Q: The target is a RimJ/RimL family protein N-acetyltransferase from Lachnospiraceae.

Target sequence: MNHNFVAENDKIRIKPMTDEESEQYRLLRNRKDNAPFFFTSITITKEMQRKWFEKYLCDDSQLMFSIYEKATDAFIGGVSIYGVNTKKGEAEVGRIIIDKEIASGKYYGAQSIELVSEVAKNELGLKSLYASIYSSNIPSLKAFRDAGYKDEEIKDNITKVRIEL

Starting nanobody, numbered sequentially along the chain: EVQVVESGGGLVQPGGSLRLSCAASGFTSGFSNDAMGWYRQAPGNQHERVAIIFNGGFIEYPDSVKGRFTISRDNAKNTGYLQMNSLKSEDTAVYYCATSRDLTDPGSVAYWGQGTQVTVSS

The predicted pose of the binder on its target:
């Protein structure tokens, strides 16, 4: 959706993803060391991203955020809240991509999850957030657990985590 | 809970047709958000992508099925389809529907059905 939510801590800032920043996000997403199980093995073209972003701006169930390192004012990745369900007061967190060349060893993944959780609570009035993560994806599980998410279910190589807001 | 269920497999002669269906449920905002795909696996082989449809209508087929298979979706019913025409013995496999809410996340999980057997034999 077209939104204006921002959050920050002492190291990073999250803001609404712009069309220009969606191109930077696409380039990070297309790196070959990101090899998801089946959909994200496809290279996302500029046309695919632009068409997706046009629909995204009109979809009030999705929020995309750009992540900036405050010390350098550098774009370092993105994160999203999506599948917003106002009846249940819940949404999913994902689309977490951090530029490892800039942010390696700085723990910005967990900090980004914390910041979007604050937005979900304070701006969206959501009651909980969840994520579904491959159980073999140890770095992602650690980032969510460090952000206060608890294991809810493990089934078929997928760990579902949740935080009550 | 997220559930993905395939149907429409069976035994068919070479040159025949089948239509596979994929029913998706348990998503908080429905089936239509990101992507749906059909994959197949013959014994001893890796999964092969045979069709993918993205939110926004972009569709991709590998050369092995291009022109013979057609993917479509009905977002109101949370259902995807694979129309398979001019079937060959090489198309014999277990066919899996898979869906993801997030094509833009390389760590995004995909939800798979249990598969439906397609057998092309005279």
């Amino acid at each position: 959706m077209n939104h204006n939510f921002v959050a920050e801590n002492d190291k990073i800032r999250i803001k609404p993803m712009t069309d220009e920043e969606s191109e930077q996000y696409r380039l990070l997403r297309n790196r070959k060391d990101n090899a998801p199980f089946f959909f994200t093995s496809i290279t996302i073209t500029k046309e695919m991203q632009r068409k997706w972003f046009e629909k995204y701006l009109c979809d009030d169930s999705q929020l995309m955020f750009s992540i900036y390192e405050k010390a350098t004012d550098a774009f370092i990745g993105g994160v999203s809240i999506y599948g917003v369900n106002t009846k249940k007061g819940e949404a999913e967190v994902g689309r977490i991509i951090i530029d490892k060349e800039i942010a390696s060893g700085k723990y910005y993944g967990a900090q980004s999850i914390e910041l979007v959780s604050e937005v979900a609570k304070n701006e969206l009035g959501l009651k909980s957030l969840y994520a579904s993560i491959y159980s073999s994806n140890i770095p992602s599980l650690k980032a969510f657990r460090d952000a206060g998410y608890k294991d809810e279910e493990i089934k078929d190589n997928i760990t579902k985590v949740r935080i009550e807001l | 809970e997220v559930q993905v269920v395939e149907s429409g497999g069976g035994l068919v002669q070479p040159g025949g047709s089948l239509r596979l269906s994929c029913a998706a449920s348990g998503f908080t905002s429905g089936f239509s958000n990101d992507a749906m795909g059909w994959y197949r696996q013959a014994p001893g082989n890796q999964h092969e992508r045979v069709a993918i449809i993205f939110n926004g209508g972009f569709i991709e087929y590998p050369d092995s099925v291009k022109g013979r298979f057609t993917i479509s979706r009905d977002n109101a019913k949370n259902t995807g389809y694979l129309q398979m025409n001019s079937l060959k013995s090489e198309d014999t496999a277990v066919y899996y529907c898979a869906t993801s809410r997030d094509l833009t996340d390389p760590g995004s999980v995909a939800y798979w059905g249990q598969g439906t057997q397609v057998t092309v034999s005279s």

All structures here, and the binding outcomes drawn from them, are computed rather than measured.

The first candidate puts S100R, R101E and L103N into the binder's CDR3. Does that raise, lower or preserve predicted binding?

A: It lowers it sharply, so the starting design remains the reference, the best so far. There, binder S100 and L103 rest against target F39, the L103 backbone hydrogen-bonds to target R29, and R101 meets target Y82 and forms a salt bridge with target E92. The variant has no reliable pose. Placing a negative charge beside E92 may hurt, but no substitution is isolated.

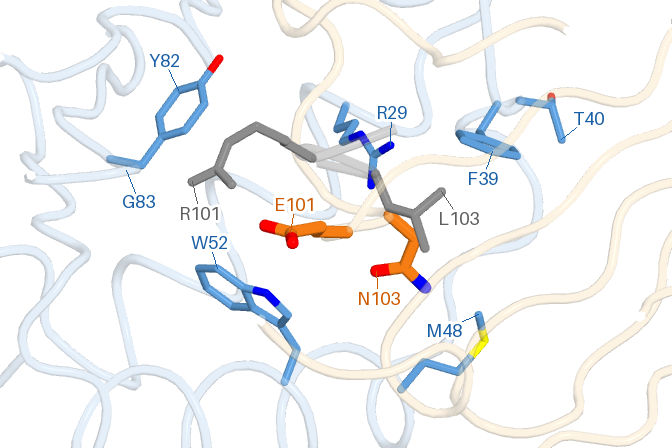
L103N and R101E near target R29, F39 and Y82, with old side chains gray, new ones orange and target residues blue. The close-ups each come from a single predicted structure, whose polar contacts are dashed; the text goes by what most predictions agree on, which may be fewer bonds.

Q: Is the variant with A110D and Y111F, also in CDR3, a weaker or stronger partner?

A: Much weaker, the prediction suggests. In the reference, the binder's A110 backbone hydrogen-bonds to target Y134, and Y111 leans on target I158. The candidate cannot be placed with confidence; a charged aspartate might be costly so close to this strand, though Y111F could contribute.

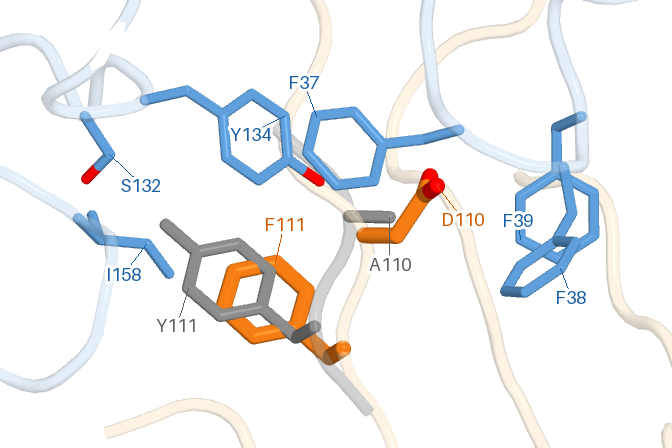
A110D and Y111F beside target F38, Y134 and I158.

Q: After T28N in CDR1 and V109L in CDR3, does predicted binding go down?

A: Yes, it goes down. Binder T28 only grazes the target, whereas V109 nestles against the target's strand residues S132, I133, Y134 and I158. Leucine may be too long there, but the pose is uncertain and T28N may share the blame.

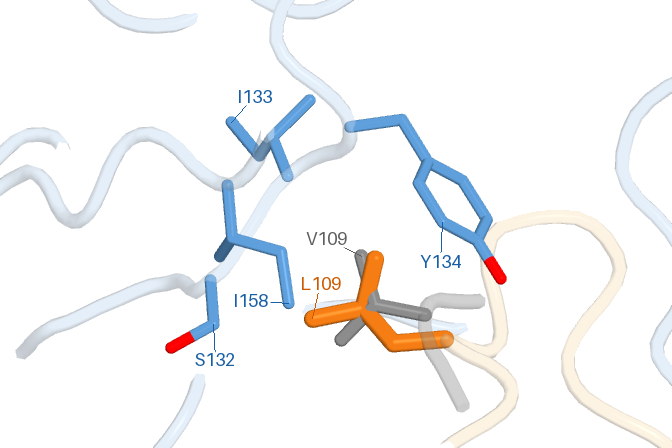
V109L among target S132, I133, Y134 and I158.

Q: How does a candidate with A35G in CDR1, plus T104N and V109I in CDR3, compare with the reference?

A: Its expected affinity falls short. Originally, binder A35 brushes target F39 and T104 brushes target R29. Isoleucine keeps valine's branching but adds a carbon, which could crowd position 109. With combined substitutions and no dependable pose, that remains an inference.

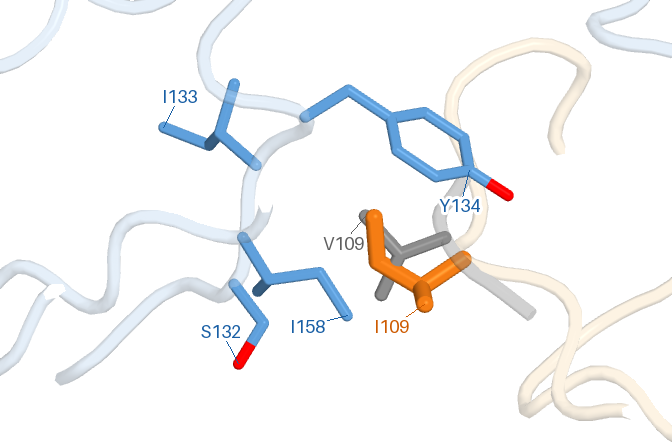
V109I with target S132, I133, Y134 and I158.

Q: Does G57R in CDR2 raise, lower or preserve modelled binding?

A: It roughly preserves it, and is not kept. Glycine has no lasting contact here, while arginine forms a salt bridge with target E47 and lies along target K51; binder F58 also reaches E47. Repulsion from the positive K51 may cancel the gain.

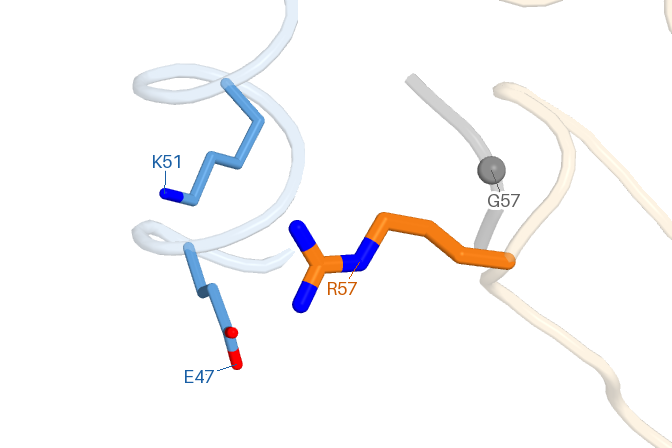
G57R beside target E47 and K51.

Q: Is V109K alone a weaker or stronger partner?

A: Far weaker, by prediction, with no trustworthy pose. This isolates binder position 109. A long, charged lysine presumably suits the surface around target I133, Y134 and I158 poorly, and a preference for compact valine also fits the leucine and isoleucine candidates.

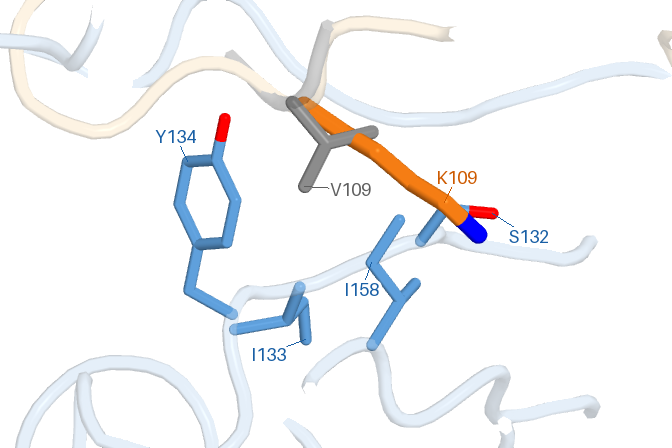
V109K laid onto the earlier design's pose, with target S132, I133, Y134 and I158.

Q: With S29Q and G37V in CDR1, does computed binding drop?

A: Yes, it drops. Binder S29 and G37 only skim target G83 and F39, respectively, and the variant's placement is unresolved. Both substitutions add bulk, but such faint contacts do not explain the loss.

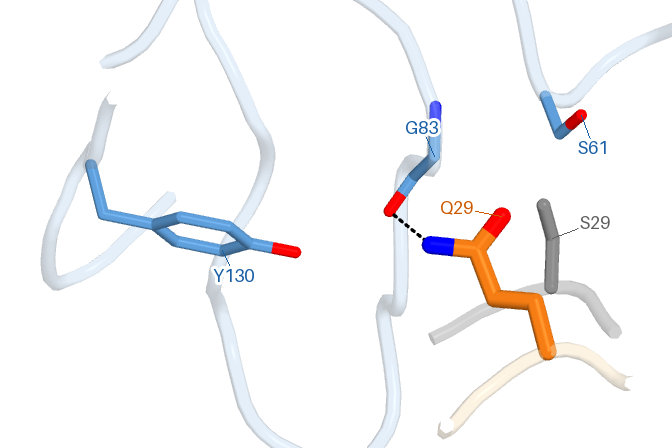
S29Q near target S61, G83 and Y130.

Q: How does the CDR3 pair A98F and L103E compare in predicted affinity?

A: It falls short of the reference, again without a reliable pose. Binder A98 sits at the fringe of target F39, and L103 lies against it. Phenylalanine might crowd that ring, or glutamate might deprive it of a nonpolar neighbour.

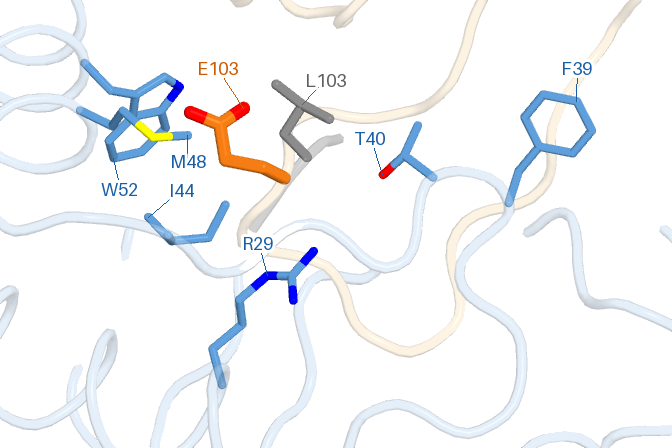
L103E with target R29, F39, M48 and W52.

Q: Does G56F in CDR2 raise, lower or preserve predicted binding?

A: It raises it, and this candidate becomes the reference. Glycine hardly reaches target K55, whereas phenylalanine settles against the target's helical M48, K51 and W52. Covering methionine, tryptophan and lysine's hydrocarbon stem plausibly outweighs the lost contact between binder R101 and target Y82.

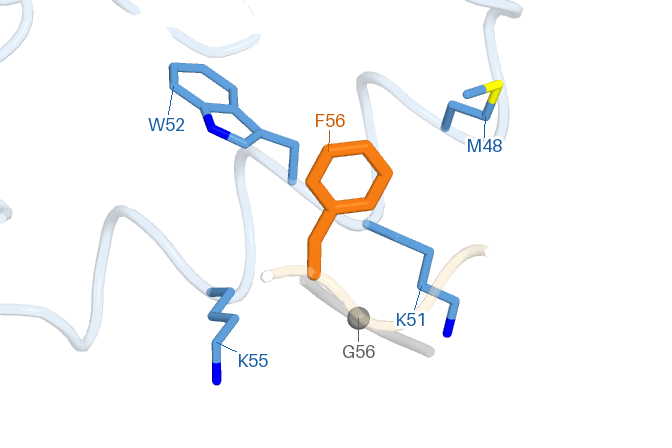
G56F beside target M48, K51, W52 and K55.

Q: Is the candidate with A98M, T104K and G107A in CDR3 weaker or stronger?

A: Apparently neither in the prediction, so none is kept. Binder M98 meets target F39 as alanine does. K104 stays against target W52 but trades a backbone hydrogen bond to target R29 for a hydrogen bond to Q49. Binder A107 remains peripheral, and binder Y39 loses target F39. These look like exchanges with little net benefit.

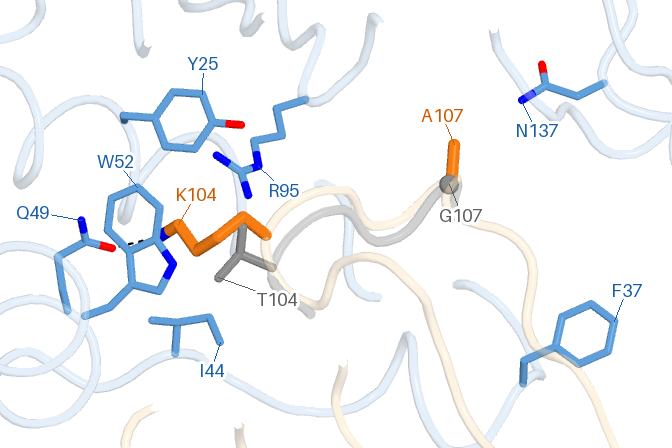
T104K and G107A with target F37, Q49, W52 and N137.

Q: After F31N in CDR1 and A110V in CDR3, does expected binding go down?

A: No, it goes up instead, and both join the reference. Binder N31 lightly touches target S61, where phenylalanine has no stable partner, and V110 retains the backbone hydrogen bond to target Y134. The pose shifts, so target F39 meets the binder's framework H47 and W112 instead of A98 and S100. That reseating may help, but neither substitution can be credited alone.

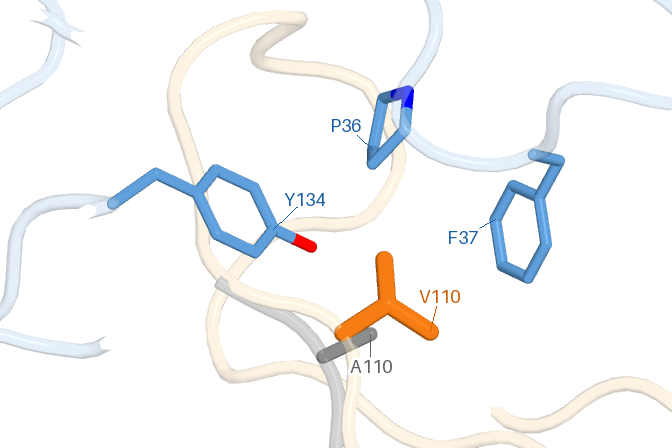
A110V near target P36, F37 and Y134.

Q: How does a candidate with G30T and S32L in CDR1 and E60D in CDR2 compare?

A: It outperforms the reference in predicted affinity and replaces it. Binder position 32 gives up hydrogen bonds to target D59 and Q62, and its leucine fits against target W52, K55, Y56 and D59, plausibly burying aromatic surface. Binder D60 gains contact with target I42, while T30 stays unengaged. Elsewhere, binder Y39 hydrogen-bonds to the target's T40 backbone and D102 gains a salt bridge with target R29, though binder F56 and P106 lose target K55 and R29, respectively. The gain belongs to the set.

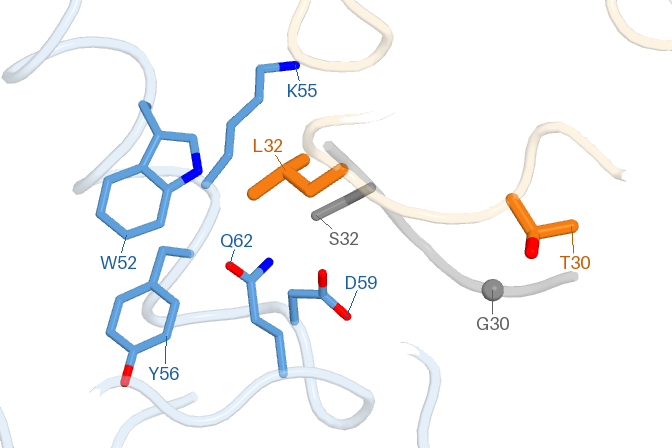
S32L and G30T with target W52, K55, Y56, D59 and Q62.

Q: Do D60Y and V110L together raise, lower or preserve computed binding?

A: They lower it greatly. Binder Y60 loses aspartate's contact with target I42. L110 keeps the backbone bond to target Y134 and reaches target F39, but binder Y39 parts from target T40, and F56 from target K51. Either larger side chain might be disturbing the fit.

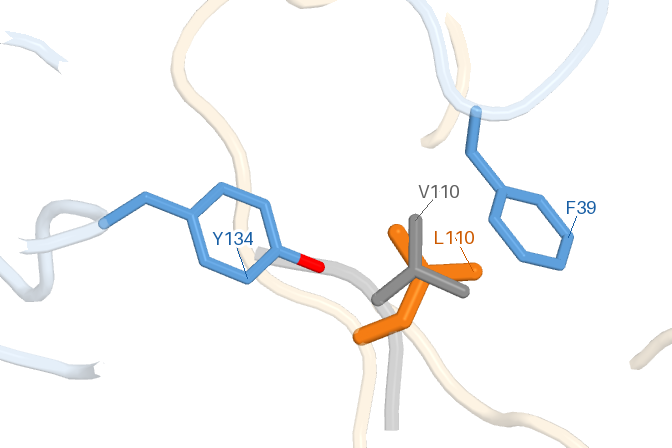
V110L beside target F39 and Y134.

Q: Is the variant with G57L in CDR2, plus T104Q and Y111L in CDR3, a weaker or stronger partner?

A: Much weaker, as modelled. Binder L57 loses glycine's backbone hydrogen bond to target K51, and L111 scarcely reaches tyrosine's partner, target I158. Q104 leaves target I44, hydrogen-bonds to target Y25 and Q49, and lies against W52 and R95. The pose shifts and binder Y39 loses target T40, so the new bonds seem not to repay the losses.

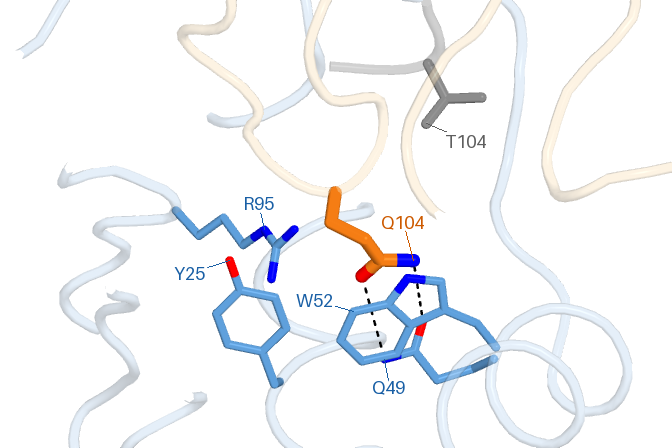
T104Q, with the old binder laid onto the new pose, near target Y25, Q49, W52 and R95.

Q: After L32W in CDR1, does predicted binding fall?

A: Yes, it falls. Leucine's contacts with target W52, K55, Y56 and D59 disappear, and tryptophan finds no steady replacement. In the shifted pose, binder N33 also loses its hydrogen bond to target W52 and its packing against W52 and R95. The ring is probably too large for this spot.

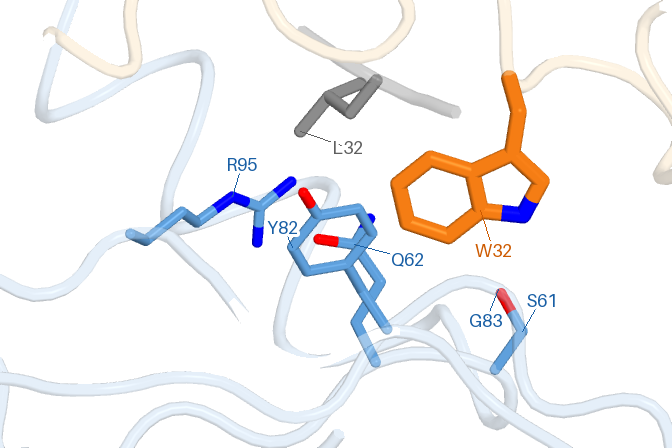
L32W, with the old binder laid onto the new pose, near target S61, Q62, Y82 and R95.

Q: How does F56G, restoring glycine in CDR2, compare in expected affinity?

A: It falls far short of the reference. Contacts with target M48, K51 and W52 give way to a faint touch on K55, the pose moves, and binder Y39 loses target T40. Together with G56F, this suggests that the ring anchors the binder on the helix.

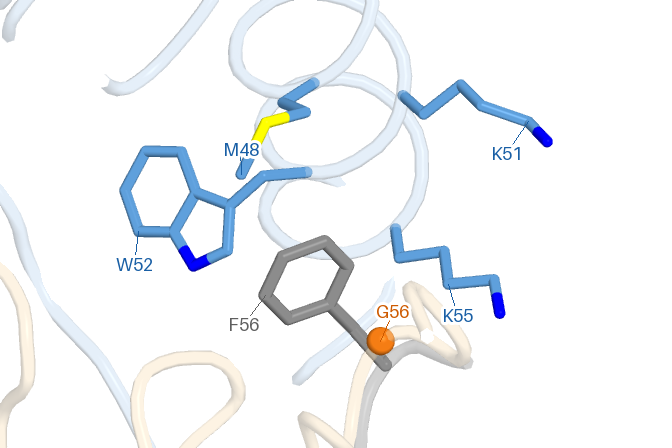
F56G beside target M48, K51, W52 and K55.

Q: Do D60V in CDR2 and L103Q in CDR3 raise, lower or preserve predicted binding?

A: They lower it steeply. Binder V60 loses target I42, while Q103 exchanges leucine's glancing contacts around target T40 for a backbone hydrogen bond to target R29. As the pose shifts, binder D102 loses its salt bridge with R29, and binder H47 leaves target F39. Those losses may matter, but the substitutions cannot be separated.

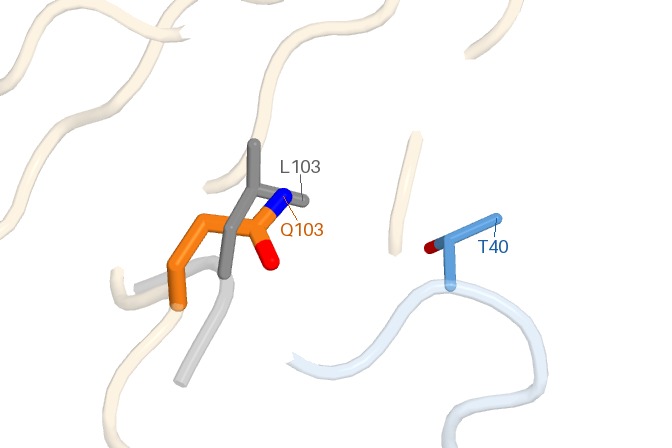
L103Q near target T40.

Q: Is the CDR2 variant with I52M and F54L weaker or stronger?

A: Weaker, the prediction indicates. Binder M52 meets target I42 more fully than isoleucine does, but L54 gives up phenylalanine's hold on I42 and barely reaches target M48. Binder D60 also loses I42, Y39 its bond to target T40, and D102 its salt bridge with target R29. Methionine seemingly cannot make up for the missing ring.

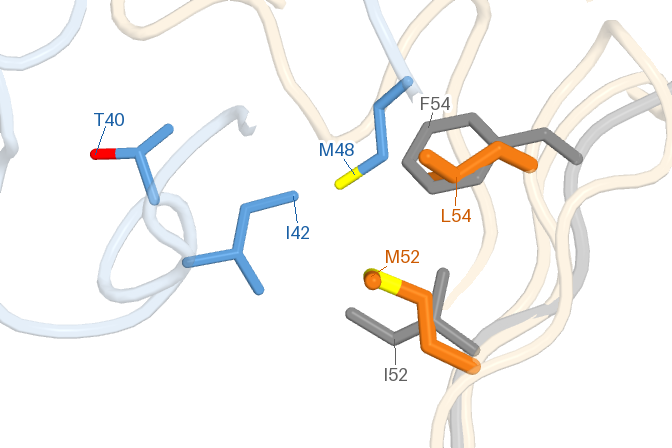
F54L and I52M with target T40, I42 and M48.

Q: Which design ranks highest overall?

A: The one carrying G30T, F31N, S32L, G56F, E60D and A110V. It is predicted to bind far better than the start, with a confidently modelled interface.

Its sequence: EVQVVESGGGLVQPGGSLRLSCAASGFTSTNLNDAMGWYRQAPGNQHERVAIIFNFGFIDYPDSVKGRFTISRDNAKNTGYLQMNSLKSEDTAVYYCATSRDLTDPGSVVYWGQGTQVTVSS

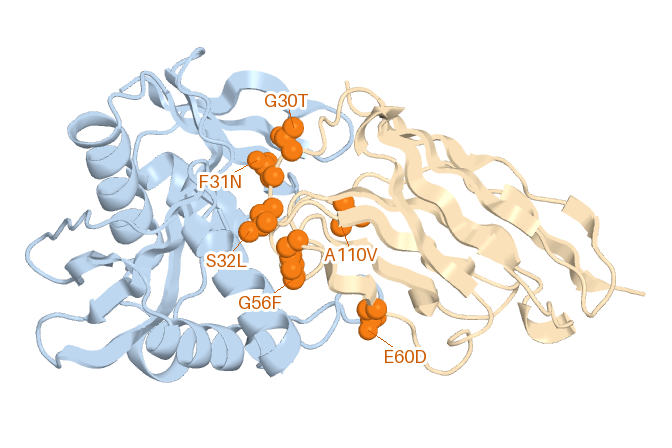
The whole final complex, with the target pale blue, the binder pale orange and side chains that differ from the start as orange spheres.

Q: What does this target want from a binder?

A: The predictions favor nonpolar cover for the target's helix from M48 to Y56 and nearby I42: aromatic rings at binder 54, 56 and 58, and leucine at 32. On the target's strands, they favor compact valine at binder 109, with Y111 against target I158 and the backbone of 110 bonded to target Y134. Single substitutions support F56, L32 and V109 most directly.

The best model also has polar links: binder N33 hydrogen-bonds to target W52, Q62 and R95, and acidic binder D102 pairs with target R29 and R95. Binder Y39, H47, W112 and D60 hold the target's loop from F39 to I42.

The predictions argue against lysine at binder 109, tryptophan at 32 and glycine at 56. Less certainly, since these come in combinations, they disfavor larger nonpolar residues at 109, polar replacements for L103, and replacing D60 or F54. A new contact appears to be worth little when it unseats the existing ones.